# Varying a nanobody against a bacterial fumarylacetoacetase-like protein

The target is a bacterial fumarylacetoacetase-like C-terminal domain-containing protein, possibly represented here by a single domain. Its binding site is a largely hydrophobic surface formed by a proline-rich loop and neighboring loops and strands.

Target sequence: MTGKVKLLPPILPGKIIALGRNFAKHAKEQNAPVPVEPIIFEKAASSIIGHDSPVVYPSFMVKEFKNEARVDHEVELAVIIGKKASKVKAKDAMKYVFGYTIINDVSARNIQEIDFKKTQPWFRSKCIDTFCPIGPLVVTKDEIKNPHNLNVELRVNGKIRQSDSTKNFIFKIPEMIEYITKYLTLLPGDVISTGTPDGISPVFPGDVMEAEIEKIGVLRNKVVKEKY

Starting nanobody (VHH) sequence: QVQLVESGGGLVQAGGSLRLSCAASGRKFVLLSRGWFRRAPGKEREFVATIFWITGRTFYTDSVKGRFTISRDHAKNTVSLQMNSLRPEDTAVYYCAAKTSFVTLRSVEDVEYWGQGTRVTVSA

Computed backbone of the complex, before any changes:
Amino acid sequence: MTGKVKLLPPILPGKIIALGRNFAKHAKEQNAPVPVEPIIFEKAASSIIGHDSPVVYPSFMVKEFKNEARVDHEVELAVIIGKKASKVKAKDAMKYVFGYTIINDVSARNIQEIDFKKTQPWFRSKCIDTFCPIGPLVVTKDEIKNPHNLNVELRVNGKIRQSDSTKNFIFKIPEMIEYITKYLTLLPGDVISTGTPDGISPVFPGDVMEAEIEKIGVLRNKVVKEKY
Amino acid sequence: QVQLVESGGGLVQAGGSLRLSCAASGRKFVLLSRGWFRRAPGKEREFVATIFWITGRTFYTDSVKGRFTISRDHAKNTVSLQMNSLRPEDTAVYYCAAKTSFVTLRSVEDVEYWGQGTRVTVSA
């Protein structure tokens, strides 16, 4: 084991744009109003991990919040952009979609709450290394004729925590693309994460999360403790 | 399940060209990173080239840069390797390789699906 350095390989997405509170029941469980326009934020590409890679429970969360530390799962349908999209109208939006996958929008809930109370963006809470599991596979848009009627489920240790359907999106995918591309350009390989249903809950080291979306598959990730 | 089938191997004189092709079939999901590895006689498999299926972004091992070009055809679900200015040291069995994850192929350990290989012999 002498002198070799393993280079980190490139990743596909340049950016991930996620929707907040895009299910009415999720807005209600957070004591928030149903949004009248899309709430968007970014997950940093550096937070991406694949299927079967571990989500690392950060030691700084344990140090700072002790027994109150809370890291939540969030199953989300993810839309993969196939063509450069700028100022796209909703009626044309689906032409820019390449396909679909799953994101688990892992969130440091303590940090998100602090930032929200300080009128600060949801950024650091969503961008922690490993907090963006994506996969397990990409299916092309031809394989899913109606992305707005897919069953969505998240299990922790085999027990269902989230269960809903994409038919309950507040803002549909065409509306998301129109809204986002009014302000920024989506490039091929960029990802839109479409929001999570109700049933968010904490996970802990040793837990296994399984995020399942109809016609796509199961994204599985174990939570592991970061060592000091 | 997933099958990768290479074609286009053969015998060619040094300085010549050859085009390899790899057709993917099986389940209807996307192999997001596809590429080529090779095994020279008496050696282990080594990385040659890879391409991201969606963006077309490419990566090459140093010894083939400027001589080899990897490309994709979405309609045929194929990846190709155009090999120009061939040298005897390019003699190997060439393997199509693929994975479904969002990180590119760079090492043998990253490969989820292998083709059976196609032989390329470059005579002096």

All structures and outcomes here come from computational prediction, and none has been measured. Residues are numbered sequentially along each chain, not by an antibody scheme. Each round makes one substitution in the reference, the best nanobody so far, and compares the two.

## Round 1: V30F

In the V30F variant, predicted recognition of the target is far poorer. In CDR1, V30 rests against target F98 and V138 and forms a backbone hydrogen bond with V138. With phenylalanine, the nanobody cannot be placed reliably, perhaps because a ring is too bulky where the backbones meet. V30 stays.

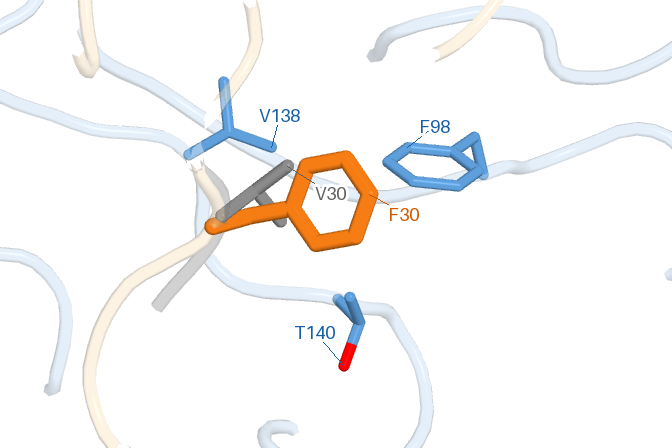
V30F is shown near target F98, V138 and T140, with the old side chain gray, the new one orange and the target's residues blue. Each close-up shows one of several predicted models, with close polar atoms joined by dashes; a bond that most other predictions lack is treated as absent in the text.

## Round 2: T104A

It would seem that T104A leaves predicted affinity higher. In CDR3, T104 touches target P9 and P10. Alanine gives up P9 but keeps both the packing and a backbone hydrogen bond with P10, suggesting that the main chain does the useful work here. T104A enters the reference.

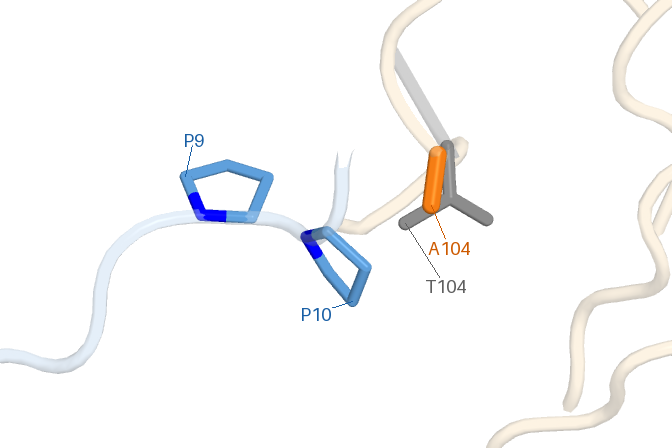
T104A is shown beside target P9 and P10.

## Round 3: F52Y

The F52Y variant, set against the reference, is modelled as a far weaker binder. F52 in CDR2 lies against target P10, I11 and L12, whereas tyrosine yields no dependable complex. Its added hydroxyl may be hard to accommodate on this nonpolar stretch. F52 is retained.

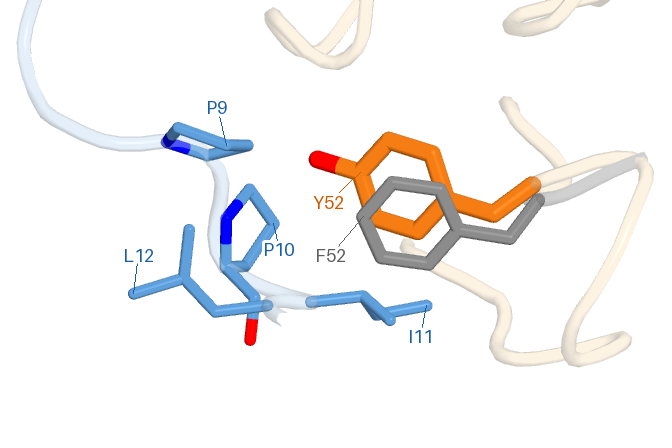
F52Y is shown along target residues P9 to L12.

## Round 4: V103F

The V103F variant should bind much less tightly than the reference, according to the prediction. V103 in CDR3 touches target P9. The variant has no trustworthy placement, so its contacts cannot explain the loss. Valine stays.

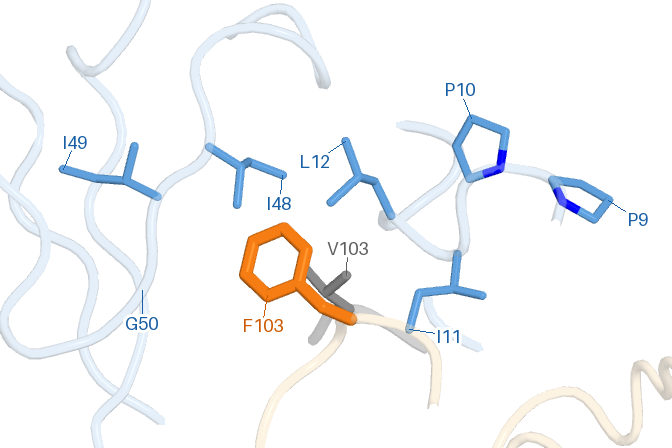
V103F is shown with target P9 to L12 and I48 to G50.

## Round 5: L32F

Compared with the reference, the nanobody carrying L32F shows a large loss of computed affinity. L32 in CDR1 contacts target V138, and replacing it leaves the binding arrangement uncertain. Both side chains are hydrophobic, so the ring's size or rigidity is the likelier problem. L32 is kept.

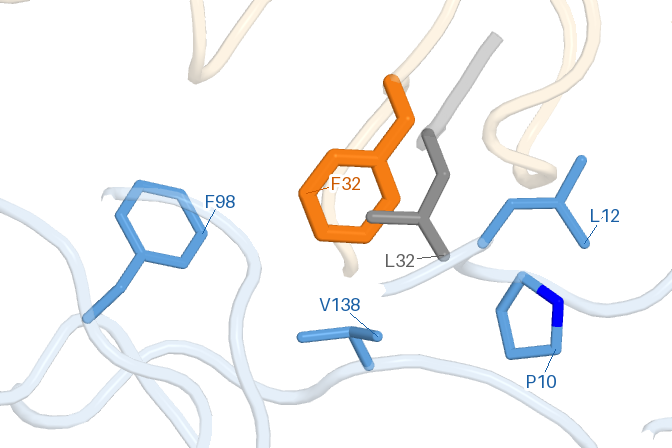
L32F is shown among target P10, L12, F98 and V138.

## Round 6: F52H

In the F52H variant, modelled recognition is far poorer. The phenylalanine's packing against target P10, I11 and L12 gives way to an uncertain complex. Histidine, like tyrosine, keeps a ring but adds polarity, which this patch appears to disfavor. The reference is unchanged.

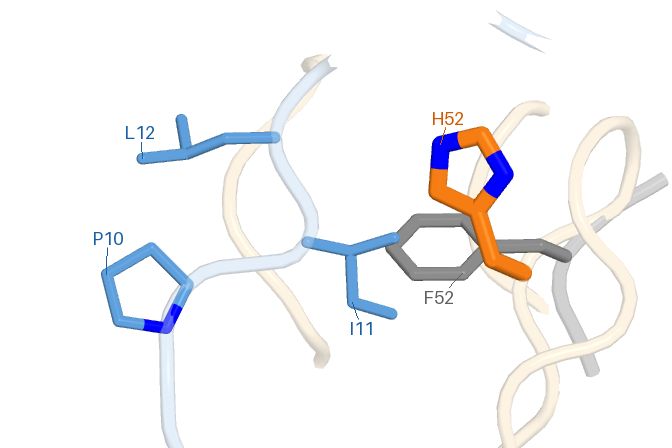
F52H is shown beside target P10, I11 and L12.

## Round 7: T55N

T55N appears to leave predicted affinity much higher. At this CDR2 position, threonine and asparagine both contact target L12 and P188. The visible difference is nearby, where binder R57 gains a hydrogen bond to the backbone of target I11. Asparagine is common in turns and may let the loop settle more favorably, an indirect benefit. T55N joins T104A in the reference.

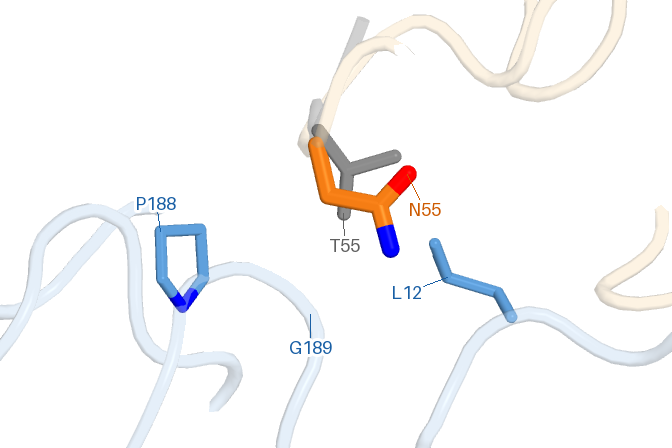
T55N is shown with target L12, P188 and G189.

## Round 8: R57Q

Set against the new reference, R57Q is predicted to give a far weaker binder. The CDR2 arginine donates a hydrogen bond to the backbone of target I11, while glutamine only grazes that residue. The shorter, uncharged side chain probably cannot make the same link. R57 stays.

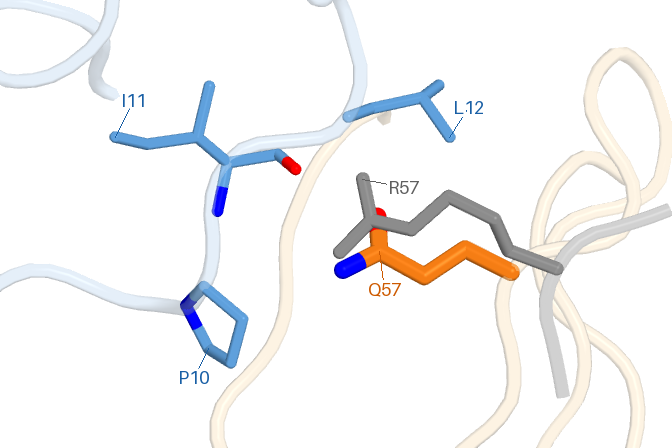
R57Q is shown near target P10, I11 and L12.

## Round 9: A104Y

The A104Y variant is expected to bind much less tightly than the reference. Tyrosine still touches target P10 but lacks alanine's backbone hydrogen bond to it. A large side chain may fit poorly where CDR3 runs so close to the target. Alanine is retained.

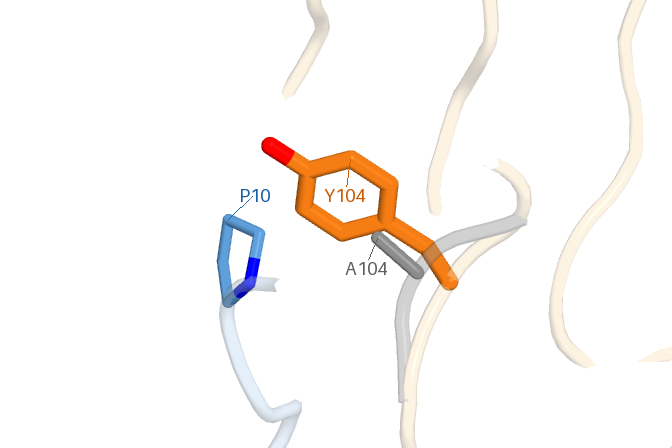
A104Y is shown next to target P10.

## Round 10: V103F with N55 present

Compared with the reference, the nanobody carrying V103F shows a gain in predicted affinity. Where valine touches only target P9, phenylalanine also reaches I11, I48 and I49. This broader hydrophobic packing plausibly outweighs the accompanying loss of the hydrogen bond from binder R57 to target I11.

The same substitution fares badly in round 4, and the two backgrounds differ only by T55N. A side chain's value can therefore depend on a residue in another loop. V103F is carried forward.

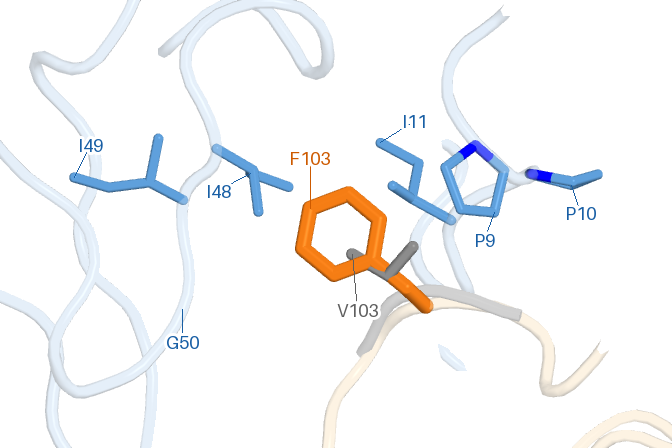
V103F is shown with target P9 to I11 and I48 to G50.

## Round 11: A104Y with F103 present

In this A104Y variant, predicted recognition is again far poorer. Tyrosine now preserves both the packing and the backbone hydrogen bond with target P10, while binder N55 loses contact with target L12. A broken hydrogen bond thus cannot explain both tyrosine results, and bulk that disturbs the wider fit is more plausible. A104 stays.

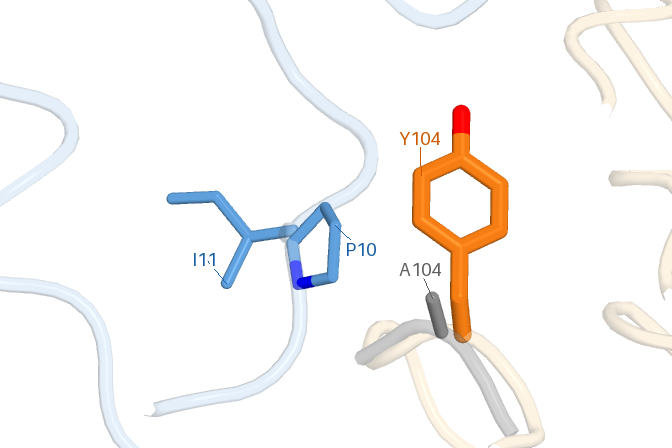
A104Y is shown beside target P10 and I11.

## Round 12: F102L

It would seem that F102L leaves computed affinity lower. F102 in CDR3 nestles among target L12, I80, T101, I134 and V138. Leucine keeps the backbone hydrogen bond to L12 and touches L12, P13 and I134, but misses I80, T101 and V138. Binder N55 also loses target L12. The smaller side chain probably underfills this pocket, and F102 is kept.

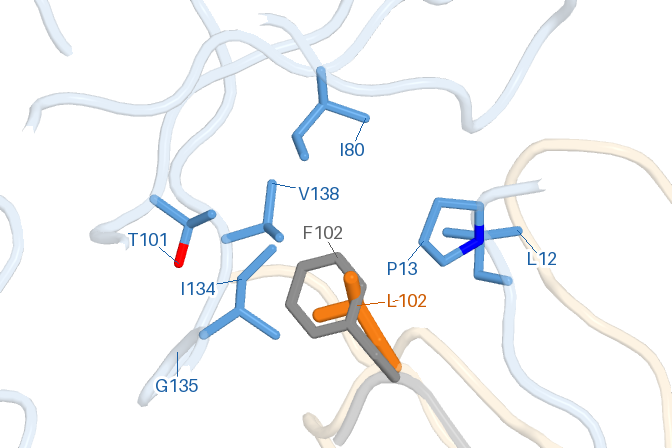
F102L is shown among target L12, P13, I80, T101, I134 and V138.

## Round 13: V30T

The V30T variant, set against the reference, is modelled as a far weaker binder. Threonine has nearly valine's shape, yet no reliable complex emerges. Exchanging a methyl for a hydroxyl likely carries a cost against nonpolar target F98 and V138. Together with V30F, this suggests that both size and polarity matter. V30 remains.

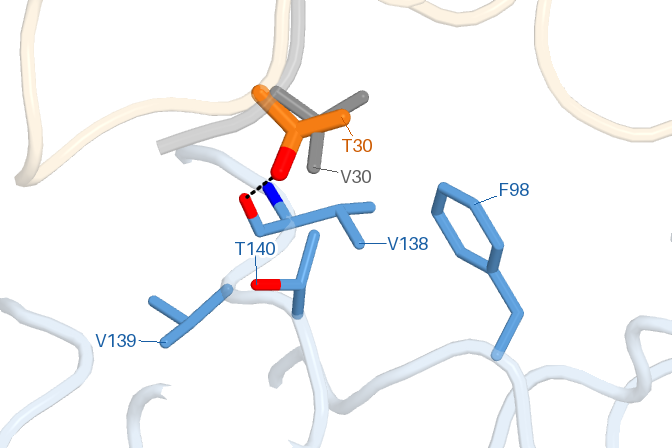
V30T is shown with target F98 and V138 to T140.

## Round 14: R106V

The R106V variant is expected to bind about as well as the reference. In CDR3, arginine only brushes target P10, and valine only brushes P9. Such marginal contact may explain why removing a charge matters so little. With no clear gain, R106 stays.

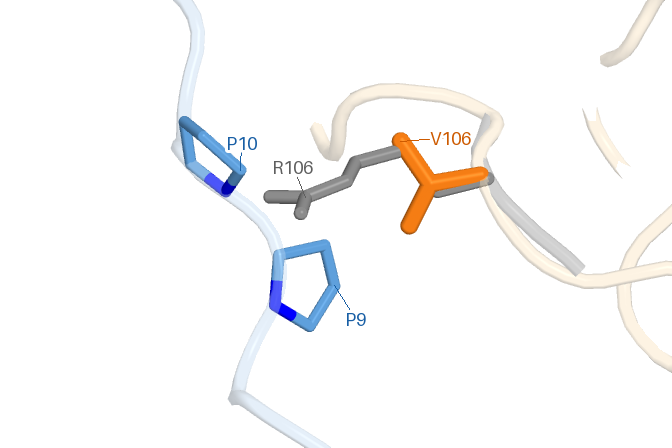
R106V is shown near target P9 and P10.

## Round 15: F59Y

Compared with the reference, the nanobody carrying F59Y shows a large loss of predicted affinity. F59 in CDR2 rests on target P10. Tyrosine instead contacts target L8, P9 and I11, and binder R106 also picks up L8. Aromatic rings pack well against proline, and the new contacts apparently do not replace the fit on P10. F59 is retained.

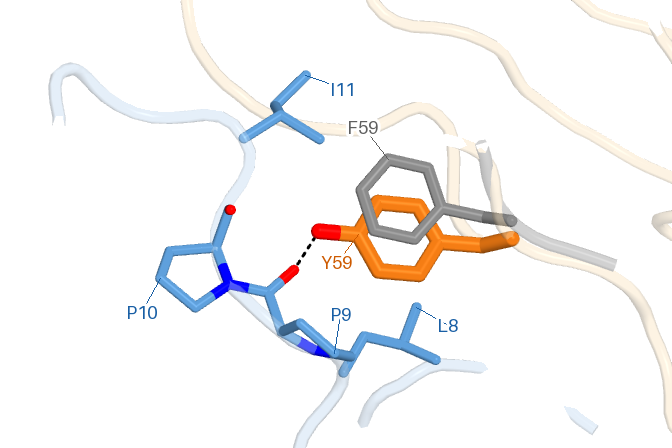
F59Y is shown along target residues L8 to I11.

## Round 16: F52I

In the F52I variant, computed recognition is far poorer. In this reference, F52 contacts target I11 and L12, whereas isoleucine makes no lasting contact. Binder A104 also loses its packing and backbone hydrogen bond with target P10. Hydrophobicity alone seems insufficient without the ring's reach and shape. F52 stays.

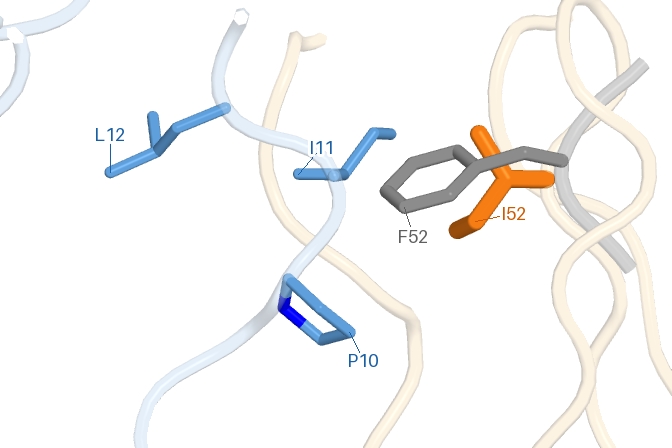
F52I is shown beside target P10, I11 and L12.

## The design with T55N, V103F and T104A

The best design overall is the reference established in round 10. It is predicted to bind far better than the starting nanobody, and its interface is modelled with confidence.

Final sequence: QVQLVESGGGLVQAGGSLRLSCAASGRKFVLLSRGWFRRAPGKEREFVATIFWINGRTFYTDSVKGRFTISRDHAKNTVSLQMNSLRPEDTAVYYCAAKTSFFALRSVEDVEYWGQGTRVTVSA

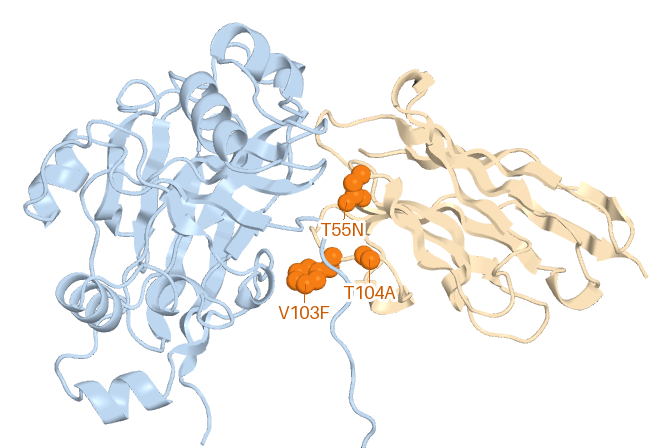
The final complex is shown with the target pale blue, the nanobody pale orange and the side chains from T55N, V103F and T104A as orange spheres.

## What this target wants from a binder

The predictions favor closely fitted nonpolar side chains around backbone hydrogen bonds, which join binder V30 to target V138, binder F102 to target L12, and binder A104 to target P10.

In CDR1, they favor a compact, nonpolar valine at 30 and leucine over phenylalanine at 32. In CDR2, they favor phenylalanine at 52 and 59 against the proline-rich loop, and asparagine at 55. Arginine is preferred to glutamine at 57, although that comparison involves a hydrogen bond absent from the final design.

In CDR3, the preference is for a pocket-filling phenylalanine at 102, another at 103 provided N55 is present, and a small residue at 104. Position 106 accepts arginine or valine. Binder K28, F29, I54 and T100 also contact the target, but their preferences are untested.

The predictions argue against extra bulk at binder positions 30, 32 and 104, polar groups at 30, 52 and 59, and aliphatic replacements for the rings at 52 and 102. On this surface, even one added hydroxyl can sharply lower predicted affinity.